# Mutations at the interface of a minibinder and an adenylate kinase homolog

The starting design is a 69-residue minibinder that lays a long loop, a strand and two helices against a eukaryotic target, adenylate kinase isoenzyme 6 homolog isoform X2. All structures and binding effects here are computed, and none has been tested experimentally.

Target sequence: MAQKREKPNILITGTPGTGKTTTASALAEATSLRHINVGDLVKEKNLHDGWDEEFDCYVINEDLVCDELEDLMEEGGNIVDHHGCDFFPERWFDRIVVLQTDNSVLYDRLTKRFYWRRPKTVIEKILSWH

Starting binder sequence: MKRRRRDETVAERSKKLMINVNTSGLSVKETVEEIRRKIVRQFEKDEDSRGYFYLMLLLYKEFRNRVLQ

Predicted starting complex, target first:
Amino acid sequence: MAQKREKPNILITGTPGTGKTTTASALAEATSLRHINVGDLVKEKNLHDGWDEEFDCYVINEDLVCDELEDLMEEGGNIVDHHGCDFFPERWFDRIVVLQTDNSVLYDRLTKRFYWRRPKTVIEKILSWH
Amino acid sequence: MKRRRRDETVAERSKKLMINVNTSGLSVKETVEEIRRKIVRQFEKDEDSRGYFYLMLLLYKEFRNRVLQ
Repeated sequence: MAQKREKPNILITGTPGTGKTTTASALAEATSLRHINVGDLVKEKNLHDGWDEEFDCYVINEDLVCDELEDLMEEGGNIVDHHGCDFFPERWFDRIVVLQTDNSVLYDRLTKRFYWRRPKTVIEKILSWH
Repeated sequence: MKRRRRDETVAERSKKLMINVNTSGLSVKETVEEIRRKIVRQFEKDEDSRGYFYLMLLLYKEFRNRVLQ
């Protein structure tokens, strides 16, 4: 007897401004799969290492996120939506959808509405780590 | 400390599972259909039958419920 999950897991990822959450929600409705928004999950279940004063954001605890999701991923039937996908086990997903937008459109969205997604303090902290 | 994520990650191994979808000029519904079309097309080219079969059944099931009644 097959031991694979009966329902698929799909990751919807991509840079900010590509419409991941809206697309994931619509796909979940179309397939009757569960939509998991990682950002919401982090807030709702406190899956973070607290508030980062320099970056004015929550610091996502990647291991806690993975711990929280492990049972759901084993069950299958999930559409996970997150922009930072590099810490998820690949074995969780049957397909990974990378949403892309033309560079000119993406650049315009980021420069108009989003200070490269984070305030200047985020950039400074990243530079200090290197 | 955070060692459970040291399974091979999406960033490290994911290229063969990736489907790129350009959303410029597409509505949300069109984007969902493009995802479905690329999954179908990739199966035909890559002969990855197991995971694709489950995805096709789910996507097709919703399609049937909304379009083929």

The binder's strand pairs with the backbone of target Ile96, Val98 and Gln100. Its N-terminal loop follows target residues 85 to 91, setting binder Val10 among target Cys85, Phe88, Phe93 and Ile96. Its helices lean on the target helix spanning Thr22 to Thr31 and on the surface around target Pro8.

## The N-terminal loop and the helices

The first step introduces M1H and L55Q, which together seem inconsequential for predicted binding. Binder Leu55, in the second helix, rests against target Pro8 and Ile10, whereas the polar glutamine finds no lasting partner. Binder His1 loses a marginal contact with target Asp63, and the pose shifts. The starting design remains the running best.

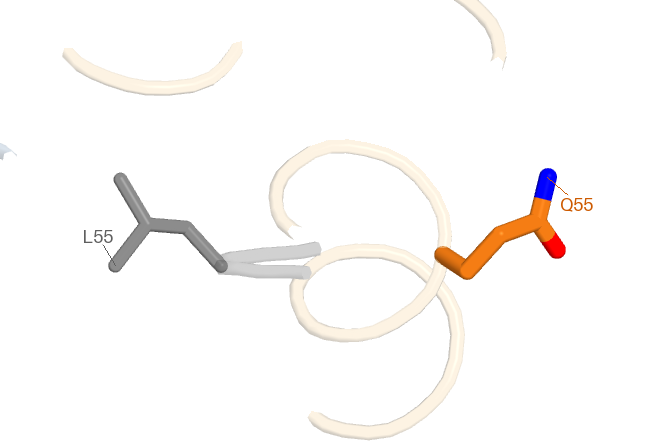
L55Q is shown with the old binder laid onto the new pose, the old side chain gray and the new one orange; target residues, blue in other close-ups, are too distant to appear. Each close-up shows one of several predicted models, with close polar atoms joined by dashes; the text follows the consensus of the predictions, so the two can differ.

When R5Y and T9F are modeled, the complex is stabilized, and both are carried forward. Binder position 5 gives up its salt bridge to target Glu62. Binder Phe9 trades threonine's hydrogen bond to the target Asp86 backbone for packing against Pro89. An aromatic ring plausibly suits this nonpolar stretch, although neither mutation is tested alone.

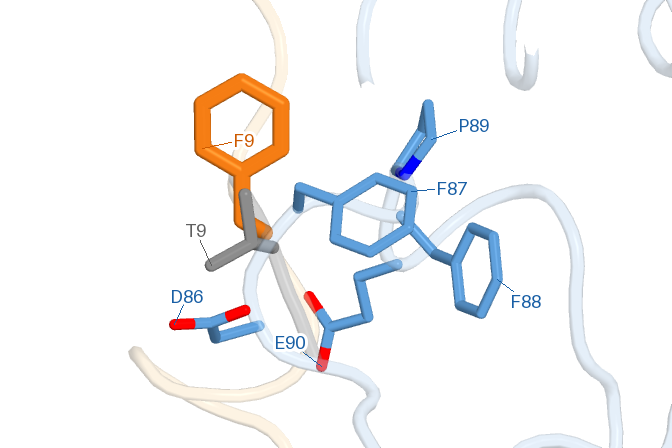
T9F is shown beside target Asp86, Phe87, Phe88, Pro89 and Glu90.

The predicted affinity conferred by R4Q roughly equals that of the running best, so the mutation is not kept. Binder Arg4 only grazes target Cys66, and glutamine makes no persistent contact, suggesting there is little to lose.

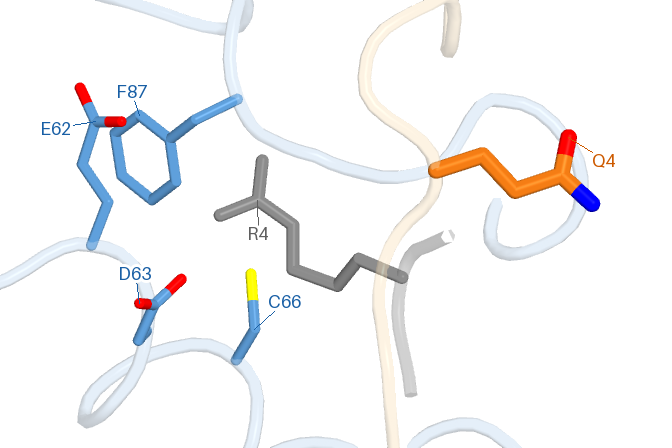
R4Q is shown with target Glu62, Asp63, Cys66 and Phe87.

For R13Q with D48N, the model expects binding to hold, and the running best stays. Both binder loop positions are peripheral: residue 13 skims target Glu90 before and after, and residue 48 loses only a faint contact with target Lys4.

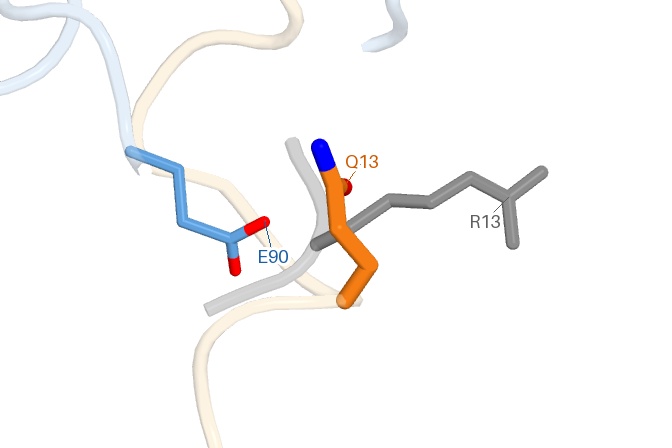
R13Q is shown near target Glu90, with the old binder laid onto the new pose.

The variant with A11G and K16Y, set against the running best, is a stronger predicted binder and replaces it. Binder Lys16 has no regular partner, but Tyr16 lies against target Glu90 and hydrogen-bonds to it. Binder Gly11 loses alanine's contact with target Asp86, while binder Arg3 gains salt bridges to target Glu62 and Asp86. The benefit could come from the tyrosine, a more flexible loop, or both.

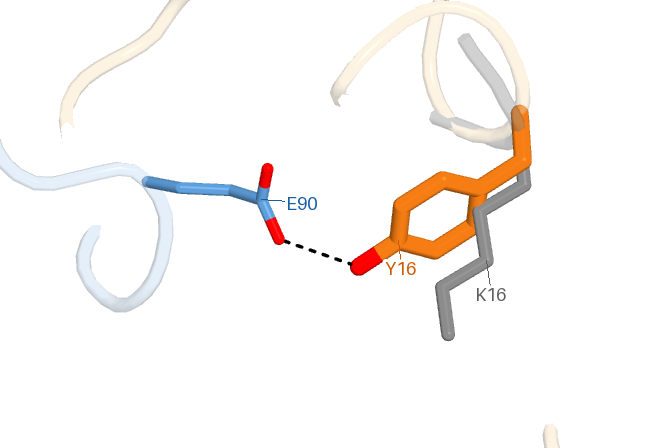
K16Y is shown with target Glu90.

It seems that T31I and L59G, when placed in the running best, make little difference to predicted binding, and neither is retained. Binder residue 31, in the first helix, remains at the fringe of target Thr23. In the second helix, Gly59 loses leucine's packing against target Thr31, perhaps offset by new contacts from binder Ile35 and Arg36 to target Leu27.

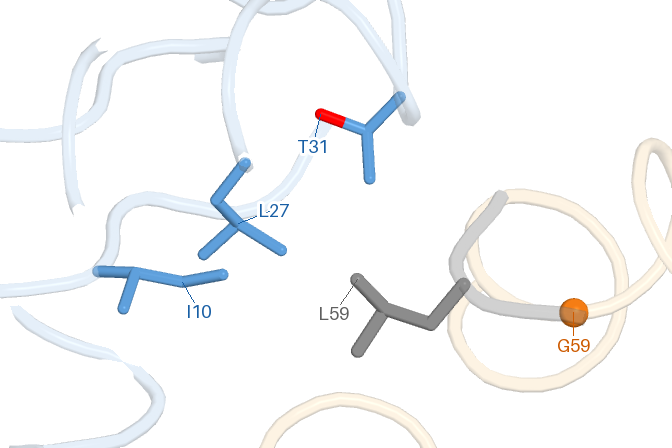
L59G is shown with target Ile10, Leu27 and Thr31.

When M1Q and E8R are modeled, the stability of the complex is essentially unaffected, and the running best stands. Binder Arg8 keeps the backbone hydrogen bond to target Glu90 and adds packing and a salt bridge, while residue 1 loses only a glancing contact. The better charge match may be balanced by binder Arg3 releasing target Asp86.

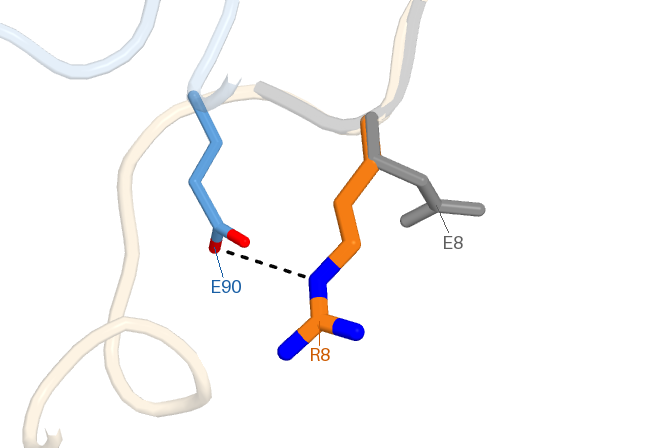
E8R is shown beside target Glu90.

The computed affinity with F9L and Y52I about matches that of the running best, and the pair is set aside. Binder Leu9 meets target Asp86 and Phe87, where phenylalanine now covers Phe87, Phe88 and Pro89. In the second helix, Ile52 preserves contact with target Asp94 and adds Arg95. Aliphatic side chains thus appear tolerable at both positions.

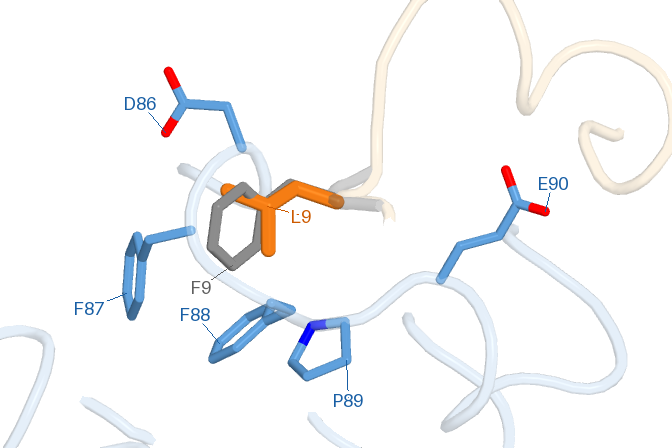
F9L is shown against target residues Asp86 through Glu90.

For D7Q with Y52T, the model expects binding to fall, and both are dropped. Binder Asp7 sits against target Pro89 and forms a salt bridge with Arg91, and neutral glutamine does neither. The small binder Thr52 loses target Asp94 and scarcely reaches Arg95. The missing charge pair is a likely cause, but either mutation may contribute.

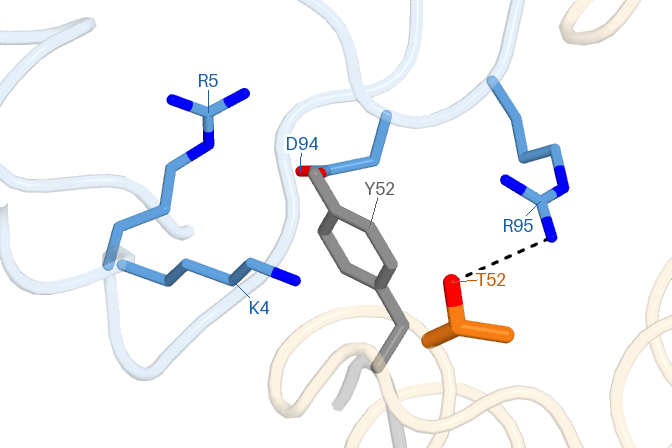
Y52T is shown with target Lys4, Arg5, Asp94 and Arg95.

## The strand and its flanking loops

The variant with E8R and N22D is predicted to bind about as well as the running best and is not adopted. Binder Arg8 again bridges to target Glu90. At the end of the binder strand, Asp22 loses asparagine's hydrogen bond to target Asp102, possibly through charge repulsion. The two effects may cancel, or both may be small.

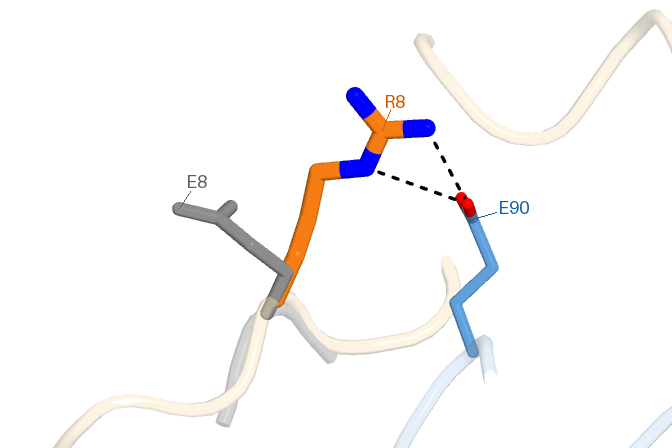
E8R is shown with target Glu90.

It seems that I19D and G51E, placed in the running best, are highly unfavorable to predicted binding, and they are discarded. Binder Ile19 pairs with the backbone of target Ile96 and Val98 while its side chain rests on Val97; binder Gly51 has no stable contact. The variant cannot be placed reliably, so its contacts are unknown. Burying a charge along the paired strands is a plausible cause, though Glu51 could also disturb the second helix.

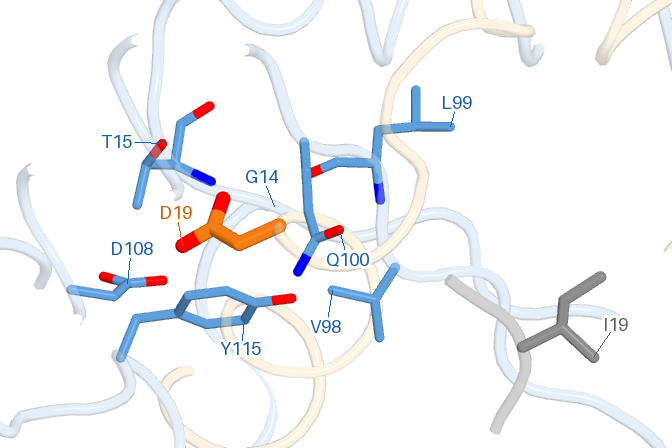
I19D is shown on the earlier design's pose, with target residues including Val98, Leu99 and Gln100.

When I19M and V32L are modeled, the complex is about as stable as before, leaving the running best in place. Binder Met19 preserves the strand pairing and touches target Arg95 and Val97. Binder Leu32, like valine, meets target Ala26 and Leu27 from the first helix. Both sites appear to accept a different hydrophobic shape.

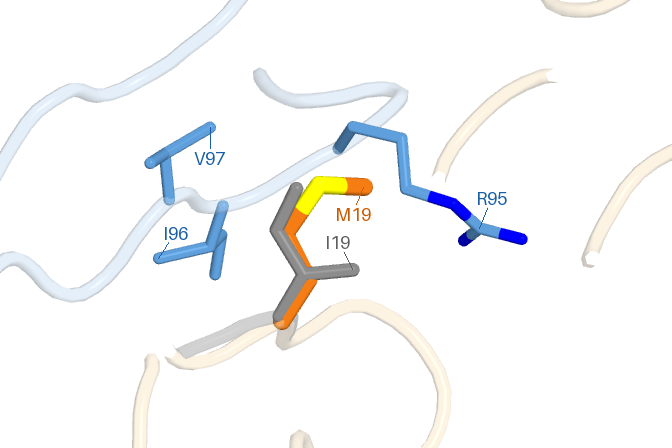
I19M is shown with target Arg95, Ile96 and Val97.

The predicted affinity conferred by F9L and N20R is level with that of the running best, so neither goes forward. On the binder strand, Arg20 reaches target Val98 as well as Gln100, while in the loop Leu9 again gives up target Phe88 and Pro89. Elsewhere, binder Arg50 gains a salt bridge to target Asp94 as binder Arg3 loses its own bridges.

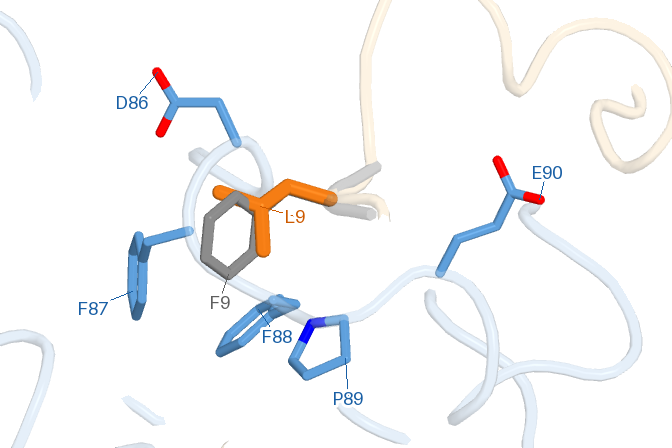
F9L is shown beside target Asp86, Phe87, Phe88, Pro89 and Glu90.

For D7F with E12W, the model expects binding to fall sharply, and the pair is rejected. Neither aromatic residue settles on the target, the salt bridge from binder position 7 to target Arg91 disappears, and the binder shifts. Binder Glu12 has no sustained contact to lose, so suspicion again falls on removing Asp7, although a bulky tryptophan might itself distort the loop.

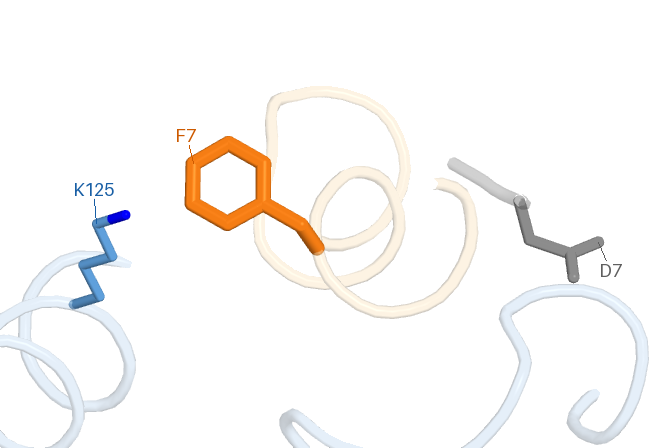
D7F is shown with target Lys125, with the old binder laid onto the new pose.

The T23S variant, set against the running best, is a much weaker predicted binder and is not kept. Just past the strand, binder Thr23 nestles against target Leu99 and hydrogen-bonds to the Gln100 backbone. Serine retains a hydroxyl yet holds none of these contacts, and the pose changes. Threonine's methyl group probably supplies packing and helps orient the hydrogen bonds.

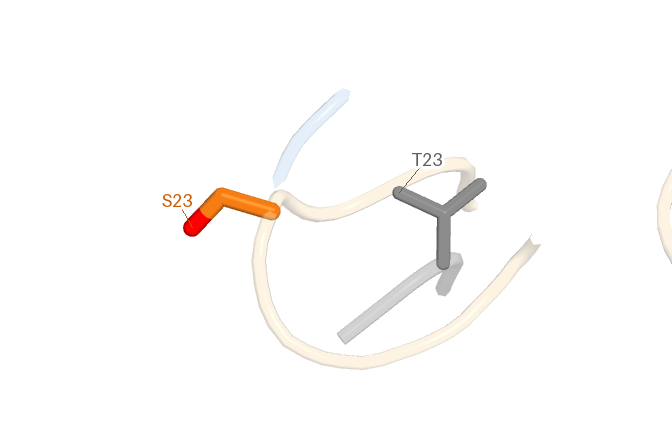
T23S is shown with the old binder laid onto the new pose and no target residue near enough to draw.

## The first helix

It seems that I35V, when placed in the running best, is favorable to predicted binding, and it is carried forward. Binder Val35 contacts target Val97 just as isoleucine does. Around it, binder Ile19, Val32 and Arg36 gain packing against target Arg95, Thr23 and Leu27, respectively, while binder Ile39 leaves Arg95. The contact at position 35 does not itself explain the gain, but a smaller side chain may let the helix seat more closely.

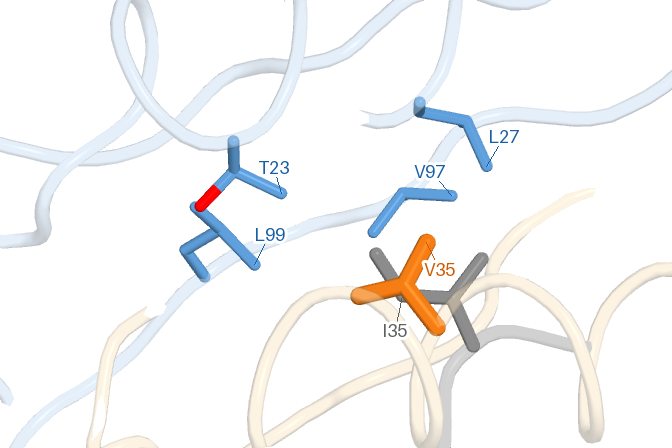
I35V is shown with target Thr23, Leu27, Val97 and Leu99.

## The whole interface

The best design overall carries R5Y, T9F, A11G, K16Y and I35V. It is predicted to bind far better than the starting design, with a confidently modeled interface.

Final binder sequence: MKRRYRDEFVGERSKYLMINVNTSGLSVKETVEEVRRKIVRQFEKDEDSRGYFYLMLLLYKEFRNRVLQ

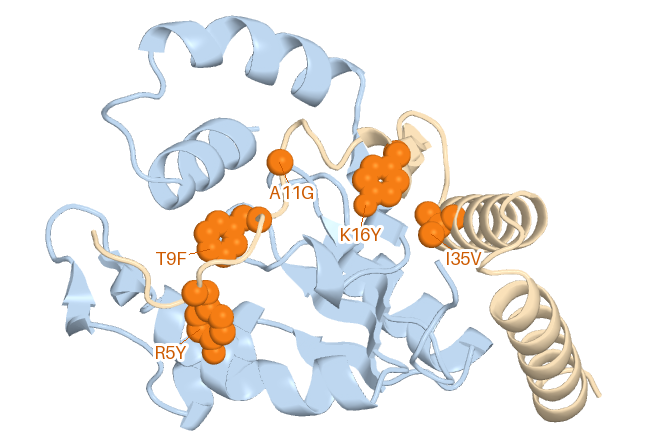
The final complex is shown with the target pale blue, the binder pale orange and the side chains that differ from the start as orange spheres.

The predictions favor a binder whose residues 17 to 23 pair with the backbone of target Ile96 to Gln100, with a hydrophobic side chain such as isoleucine or methionine at position 19 and threonine at 23. In the first helix, they favor valine over isoleucine at 35, against target Val97, and accept valine or leucine at 32.

In the binder loop, the favored arrangement has Asp7 opposite target Arg91, Val10 in its hydrophobic pocket, a large nonpolar residue at 9 and Tyr16 against target Glu90. Support for Phe9 and Tyr16 is shared with their companions, Gly11 for Tyr16 and Tyr5 for Phe9; in the final complex, Tyr5 meets target Asp63, Cys66 and Asp67.

The predictions argue against serine at binder position 23 and, less directly because those mutations come in pairs, against aspartate at 19 or losing the acidic side chain at 7. An added salt bridge, such as binder Arg8 to target Glu90, brings no net predicted gain in the combinations tried.